The target was a bacterial phenylacetic acid degradation protein.

Target sequence: MKPDPVQLLLKRSEKEPFRQFMDLEVLEIKPGNALVAMRFSKKLQNIFGMLHGGAVFSLLDEAFQLACNAHGQVAVAQELTIYYLAPARAGARLLARVSEQHATRKTALYKAKVWEEDSEKMIARASAMAYRKGTDLPFNEKGELINES

Starting minibinder sequence: SKKEYSEETKKEINKIEKKVKKYLEKKLKKKAEVDYFAYVNKKGNFVIDIDPGGKGLSLSSSILKKLAGAKIKAKTGEEAVEKMKEFFEELLKQ

Predicted starting complex, target first:
């Protein structure tokens, strides 16, 4: 009997070093969908004191990896295009939502958006393509990588 | 520290999404797809986030503009679902 891939991902995500580094909050994971939050804290400032575009991308990409892997088979990023639409207010809570638009055996197309929770101002929109490897997720039920060298 | 929803909240979100799915499948049938996602915001409100879906059948550009990025908010899941239904009833009259 296979474990629930959403539960596997939730457990693994709690241990993800990058999520911890970026202080990302995973609110929901479903097959093909994810919602992740991030606060614009001072460590995310660019050289102008504005929210770093890389931080916006990182929030969005976190949601993307969760959405595409929630089907239970390994999927990796093939392409991600982001359009930055507006600056975020310092201290704002930002949400990224990724949703699957179309899927085949080998690929899946996603759309994504990032917005400020309080103002609902749209910060970015994106499209992404995942390559689906067809192998089971390499995590155990404790959220540990399996066969890591 | 960031944490997942409580089990009670997760159950309510799932209930919202099941009701939204059932309503939209009946209301839209195969004419259009709507992308929706339920969550709870920082203020404790249930939110139904809406965008145009992948495809199937097309909707007018005016309807698509009103769908894109729409957010239905309410203090309870039941109220959120009712507001979502009102949103679509009004939207599709045009």
């Amino acid at each position: 009997m296979k474990p629930d891939p959403v539960q596997l991902l939730l457990k693994r995500s709690e241990k993800e070093p990058f999520r911890q580094f970026m202080d990302l909050e995973v609110l929901e994971i479903k097959p093909g969908n994810a919602l992740v939050a991030m606060r614009f804290s001072k460590k995310l400032q660019n050289i102008f004191g504005m929210l770093h575009g890389g931080a916006v991308f990182s929030l969005l990409d976190e949601a993307f990896q969760l959405a595409c892997n929630a089907h239970g088979q390994v999927a990796v990023a093939q392409e991600l295009t982001i359009y930055y639409l507006a600056p975020a207010r310092a201290g704002a809570r930002l949400l990224a939502r990724v949703s699957e638009q179309h899927a085949t055996r080998k690929t899946a197309l996603y759309k994504a958006k990032v917005w400020e929770e309080d103002s609902e101002k749209m910060i970015a929109r994106a499209s992404a393509m995942a390559y689906r490897k067809g192998t089971d997720l390499p995590f155990n039920e404790k959220g540990e990588l399996i066969n890591e060298s | 520290s960031k944490k997942e929803y409580s089990e009670e909240t997760k159950k309510e979100i799932n209930k919202i999404e099941k009701k939204v799915k059932k309503y939209l499948e009946k209301k839209l049938k195969k004419k259009a797809e709507v992308d929706y996602f339920a969550y709870v915001n920082k203020k404790g409100n249930f939110v139904i986030d809406i965008d145009p879906g992948g495809k199937g059948l097309s909707l007018s550009s005016s309807i698509l503009k009103k769908l894109a990025g729409a957010k239905i908010k309410a203090k309870t899941g039941e109220e959120a679902v009712e507001k979502m239904k009102e949103f679509f009833e009004e939207l599709l009259k045009q």

All structures and outcomes described here were predicted by computer, and none was measured in an experiment.

The first step evaluated Thr9Ser, and this binder was predicted to bind more strongly than the starting design. Neither residue at this site in the binder's first helix made steady contact with the target. Nearby, binder Glu4 gained a salt bridge with target Arg93 and traded proximity to target Glu14 for proximity to Glu25 and Glu117. These mixed changes did not clearly explain the gain. Ser9 was carried forward.

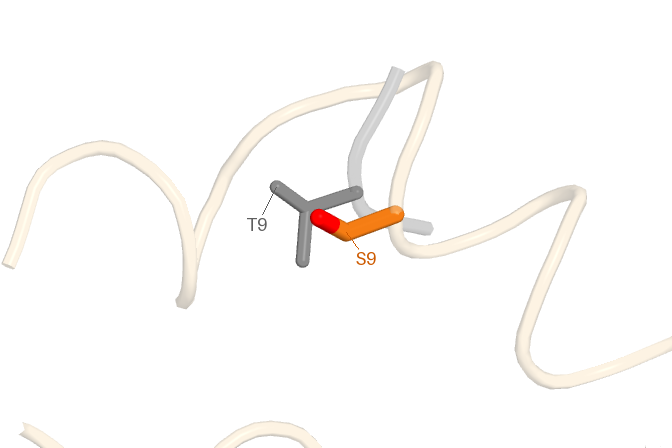
Thr9Ser is shown with the old side chain gray and the new one orange; target residues, blue in close-ups, are too distant to appear here. Each close-up shows one of several predicted models, with close polar atoms joined by dashes; some don't hold up in repeat predictions, and the text doesn't count them.

Introduced into this binder, Lys42Ala was a neutral change for predicted binding. In a binder loop, Lys42 had rested against target Arg93 and sat near the like charge of target Arg39. Alanine lost both contacts but kept the backbone hydrogen bond to target Glu117, so relief from repulsion may have offset the lost packing. The substitution was not kept at this step.

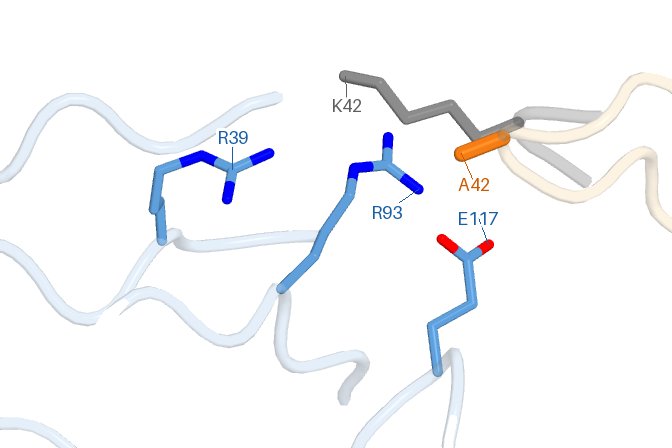
Lys42Ala is shown with target Arg39, Arg93 and Glu117.

The Pro52Gln variant's modelled grip on the target was far looser than before. Pro52, in the binder's second strand, had made a backbone hydrogen bond to target Lys111, and the variant could not be placed reliably on the target. Proline restricts the backbone and may have held it in position for that bond. Pro52 stayed.

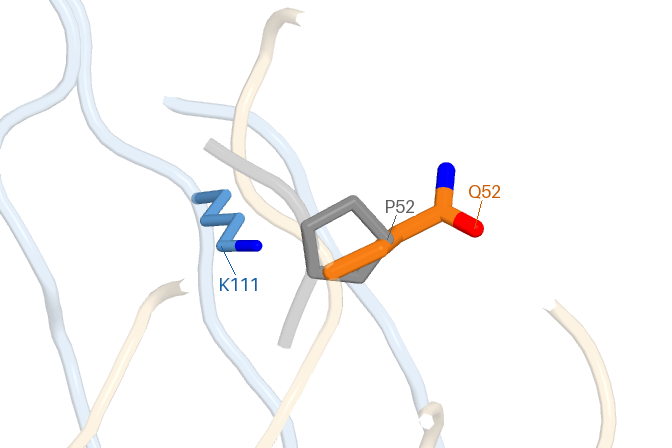
Pro52Gln is shown with target Lys111.

All told, the Glu17Tyr variant was predicted to bind far more weakly than the best design so far. Glu17, in the binder's first helix, had formed a salt bridge with target Lys30. Tyrosine is bulkier and carries no charge to pair with lysine, which may be why no convincing complex emerged. The substitution was dropped.

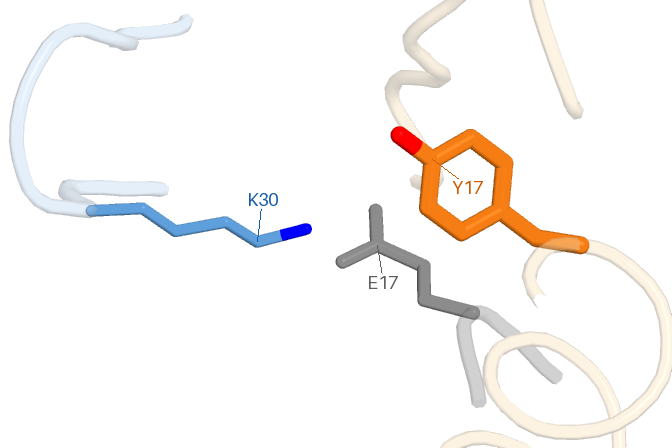
Glu17Tyr is overlaid on the earlier design's pose, beside target Lys30.

For Lys71Glu, the computed binding outlook was strongly negative. Lys71, in the binder's third strand, had lain against target Trp115 and Glu120, close to the like charge of target Lys113. Reversing the charge left the binding mode uncertain. Glutamate might have suited Lys113, but it probably brought repulsion from Glu120 and offered less hydrocarbon to the tryptophan ring. Lys71 was retained.

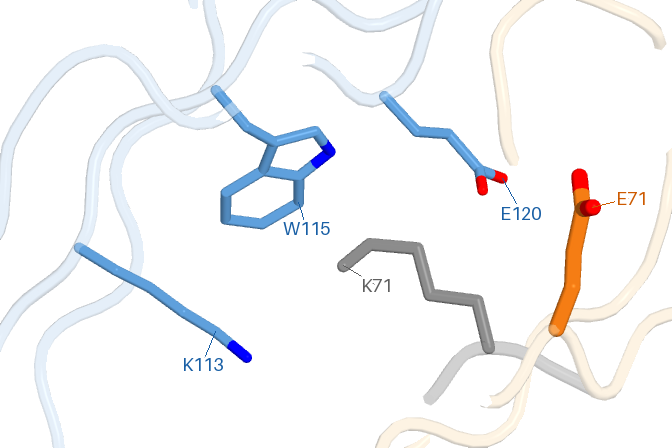
Lys71Glu is overlaid on the earlier design's pose, with target Lys113, Trp115 and Glu120.

The next step evaluated Ile13Lys, which was predicted to bind far more weakly than the best design so far. Ile13, in the binder's first helix, had only grazed target Glu28 and Lys30, yet the variant had no dependable placement. Such light contact did not explain so large a loss, and the substitution was discarded.

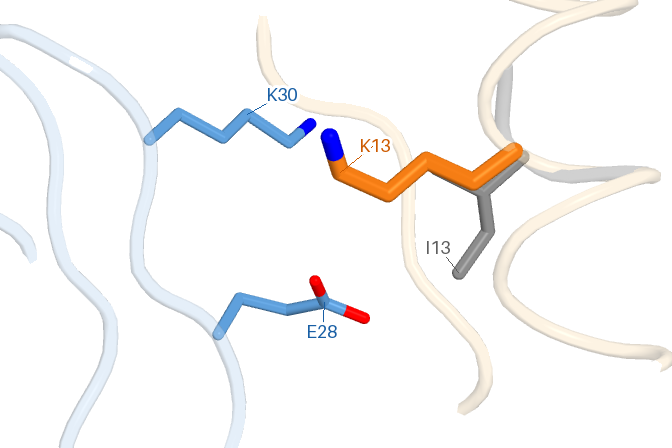
Ile13Lys is overlaid on the earlier design's pose, near target Glu28 and Lys30.

Introduced together, Ile13Tyr and Glu17Gln were a large setback for predicted binding. One put an aromatic ring where the binder's helix had brushed target Glu28 and Lys30, and the other removed the charge that had paired with Lys30. The resulting complex was too uncertain to interpret. Neither substitution was tested alone, so the loss could not be assigned to either, and neither was kept.

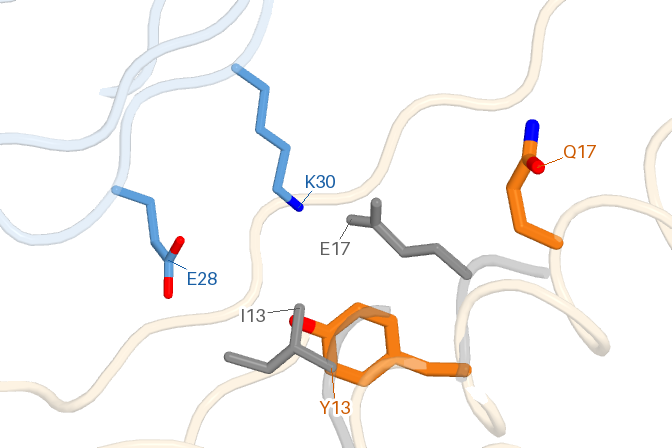
Ile13Tyr and Glu17Gln are overlaid on the earlier design's pose, with target Glu28 and Lys30.

The Ala38Ile variant's predicted hold on the target was much looser than that of the best design so far. Ala38, in the binder's first strand, had met target Lys30 through a backbone hydrogen bond. Isoleucine could in principle make the same bond, but its larger, branched side chain may have crowded the strand out of position. No trustworthy arrangement was found to confirm this, and Ala38 stayed.

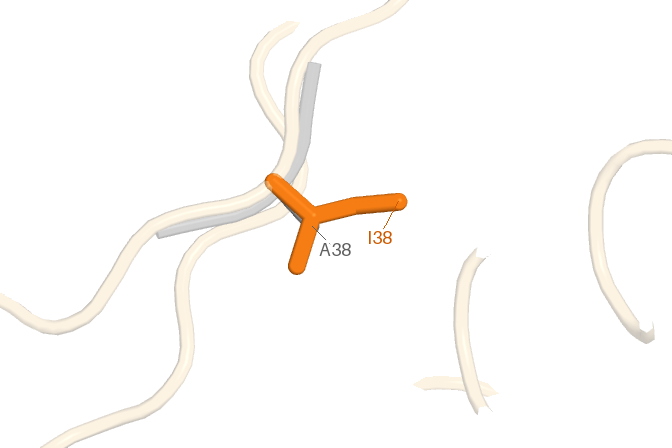
Ala38Ile is shown with no target residue close enough to be drawn.

All told, the variant combining Phe37Met and Lys42Ala was predicted to bind the target more strongly. Phe37, in the binder's first strand, had packed against target Glu28, Lys30, Asn33, Leu35 and Arg97. Methionine kept these neighbours and also reached target Ala34, perhaps because a flexible chain followed the surface better than a rigid ring. Binder Ala42 touched target Arg93 and kept the backbone bond to Glu117, without lysine's like charge near Arg39.

Elsewhere, binder Asp35 gained a hydrogen bond to target Asn33, binder Tyr36 a backbone bond to target Lys30, and binder Tyr5 contact with target Glu28, while binder Glu4 lost its salt bridge to target Arg93. Because Lys42Ala alone had been neutral, Met37 was the likelier source of the gain, though the two may have acted together. Both were carried forward alongside Ser9.

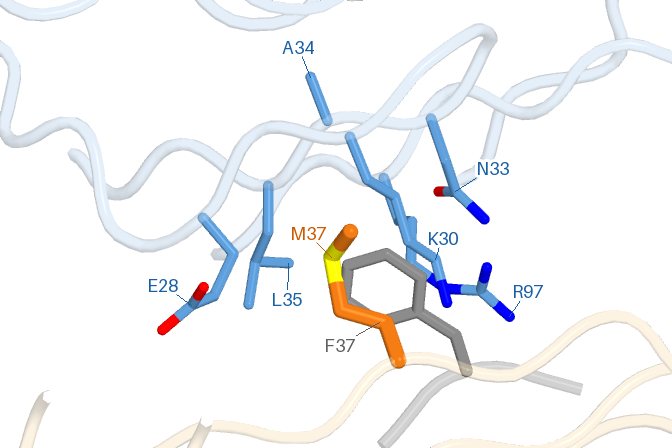
Phe37Met is shown with target Glu28, Lys30, Asn33, Ala34, Leu35 and Arg97.

For Ile13His with Gly53Met, the predicted binding outlook was sharply negative. Binder Ile13 had made only glancing contact with target Glu28, as had Gly53, in a binder loop, with target Gln101. The variant found no well-defined position on the target. Losing either a hydrophobic helix residue or a flexible glycine could have disturbed the binder's shape, but their effects were not separated. Both substitutions were dropped.

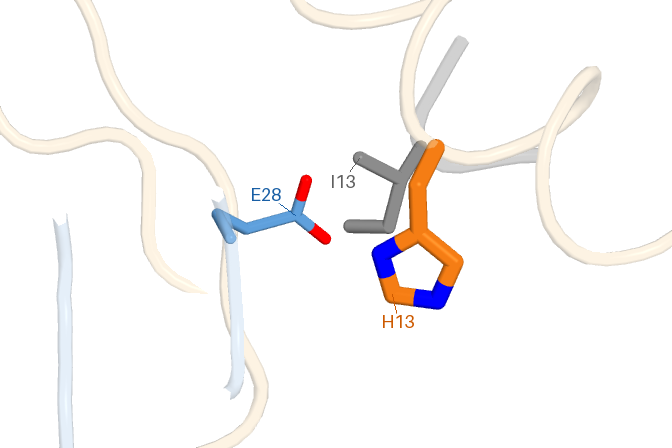
Ile13His is overlaid on the earlier design's pose, beside target Glu28.

Glu17Met was evaluated next, and this binder was expected to bind far more weakly than the best design so far. The substitution removed the helix's charged partner for target Lys30, and the complex could not be modelled with confidence. Since flexible, helix-friendly methionine fared badly just as tyrosine had, the lost salt bridge was a likelier cause than bulk. Glu17 remained.

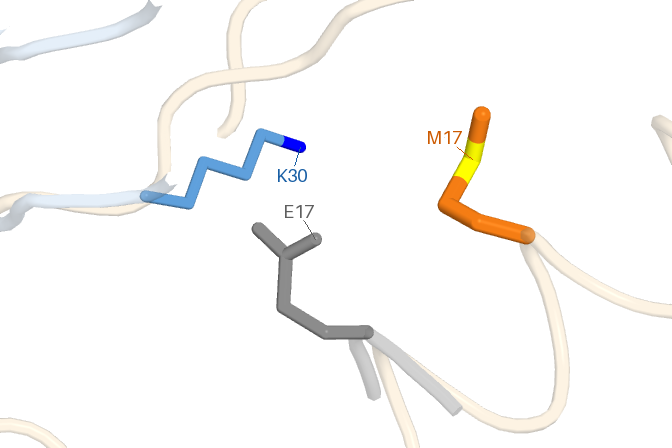
Glu17Met is overlaid on the earlier design's pose, beside target Lys30.

Introduced into the best design so far, Tyr5Met was neutral for computed binding. Tyr5, in the binder's first helix, had leaned on target Leu27 and Glu28, whereas methionine made no lasting contact. This suggested that the ring's packing brought little net benefit. The substitution was not adopted.

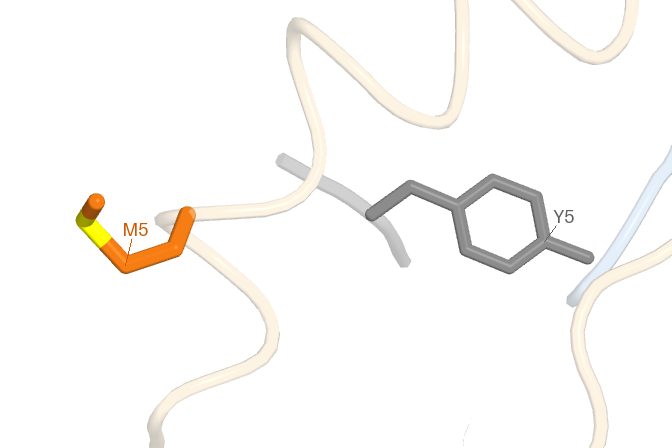
Tyr5Met is shown with the old binder laid onto the new pose and no target residue near enough to draw.

The Asp49Val variant's modelled grip was far looser than before. From the binder's second strand, Asp49 had formed salt bridges with target Arg97 and Lys113. Valine generally suits a strand, but it offers nothing to these positive charges, which probably explained why the variant had no credible bound arrangement. Asp49 was kept.

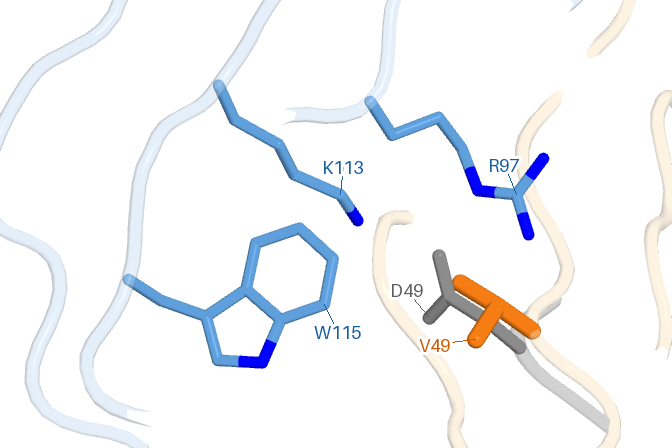
Asp49Val is shown with target Arg97, Lys113 and Trp115.

Overall, the Met37Val variant was predicted to bind the target far more weakly. Valine still touched target Glu28 and Arg97 but lost methionine's contacts with Lys30, Asn33, Ala34 and Leu35. Binder Asp35 also lost its hydrogen bond to target Asn33 and its salt bridge with Arg97. The short, branched side chain apparently could not span a patch that both phenylalanine and methionine had covered. Met37 stayed.

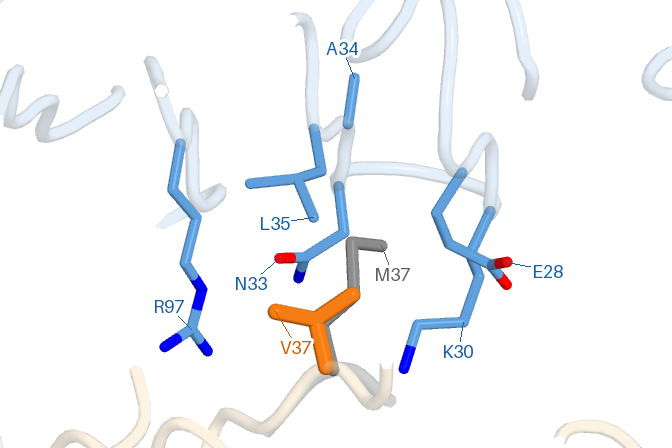
Met37Val is shown with target Glu28, Lys30, Asn33, Ala34, Leu35 and Arg97.

For Tyr36Arg, the computed binding outlook was much worse than for the best design so far. Tyr36, in the binder's first strand, had contributed a backbone hydrogen bond to target Lys30. Arginine packed against target Glu28, Lys30 and Asn33 and formed a salt bridge with Glu28, but it also brought positive charge close to Lys30 and Arg97. Meanwhile, binder Asp35 lost its bonds to target Asn33, Arg97 and Ser99. The repulsion and this disruption seemed to outweigh the new contacts, and Tyr36 was retained.

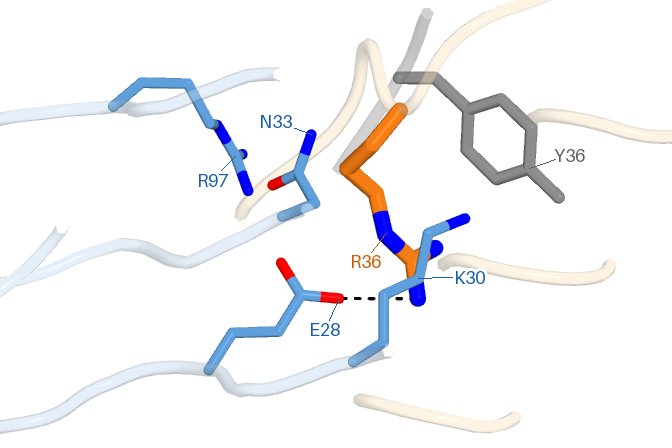
Tyr36Arg is shown with target Glu28, Lys30, Asn33 and Arg97.

Another step evaluated Tyr5Ala, and this binder was predicted to bind more strongly than the best design so far. Alanine gave up the helix's contact with target Leu27 and Glu28, and binder Asn41 no longer touched target Glu117, so the contacts did not account for the gain. Methionine had shed the same tyrosine contacts without benefit, which suggested that alanine's small size or strong helix preference mattered. Ala5 was carried forward.

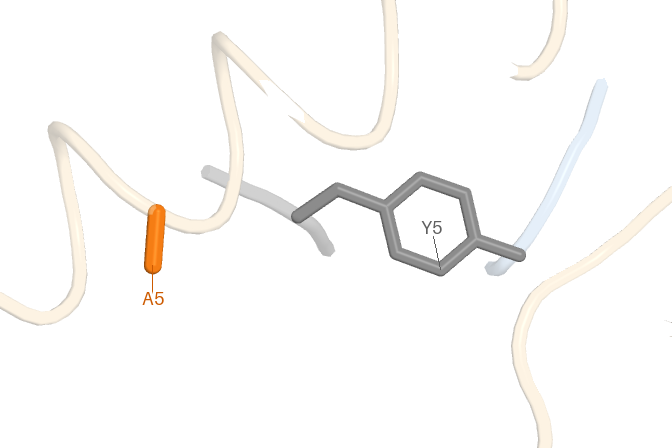
Tyr5Ala is shown with the old binder laid onto the new pose and no target residue near enough to draw.

Introduced into this binder, Ile13Ala and Tyr36Leu were a major setback for predicted binding. Binder Ile13 had just brushed target Glu28, and binder Tyr36 had bonded to target Lys30 through the backbone. With both replaced, the binder's position on the target was unresolved. The old side chains may have supported the binder's own fold, but neither substitution was isolated, and both were dropped.

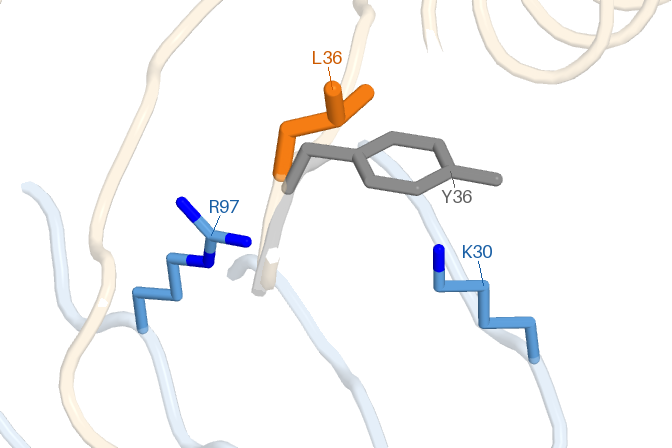
Tyr36Leu is shown with target Lys30 and Arg97.

The best design overall carried Tyr5Ala, Thr9Ser, Phe37Met and Lys42Ala. It was predicted to bind far more strongly than the starting design, and its interface was modelled with confidence.

Final sequence: SKKEASEESKKEINKIEKKVKKYLEKKLKKKAEVDYMAYVNAKGNFVIDIDPGGKGLSLSSSILKKLAGAKIKAKTGEEAVEKMKEFFEELLKQ

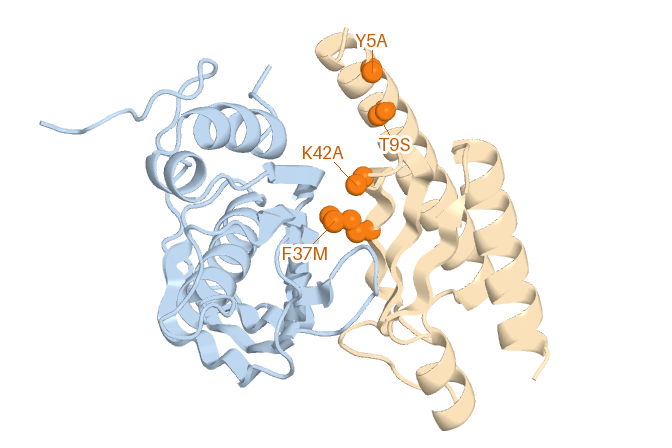
The whole final complex is shown with the target pale blue, the binder pale orange and the side chains that differ from the start as orange spheres.

The predictions favored a binder that met the positive charges on the target's strands with acidic side chains. In the final design, binder Glu17 paired with target Lys30, binder Asp49 and Asp51 with target Arg97 and Lys113, and binder Asp35 with target Arg97 and Lys111 while also hydrogen bonding to Asn33 and Ser99. Uncharged replacements at positions 17 and 49 fared far worse, whereas the case for Asp35 and Asp51 rested on modelled contacts alone. At binder position 37, the predictions favored a nonpolar side chain long enough to cover the target patch around Leu35, with methionine in the best design and valine far behind. Binder Tyr39 extended this packing over target Leu35 and Leu95, and binder Lys71 and Lys73 met the region around target Trp115 and Glu120.

The predictions also favored keeping binder Pro52 and the small Ala38, and probably Ile13, since every variant that changed it fared far worse, although only lysine was tried there alone. Alanine at position 5 and serine at position 9 helped without steady target contact, and position 42 tolerated alanine. The changes to avoid, as computed, were neutralizing Glu17 or Asp49, shortening residue 37 to valine, reversing the charge of Lys71, and placing arginine at binder position 36 beside target Lys30 and Arg97.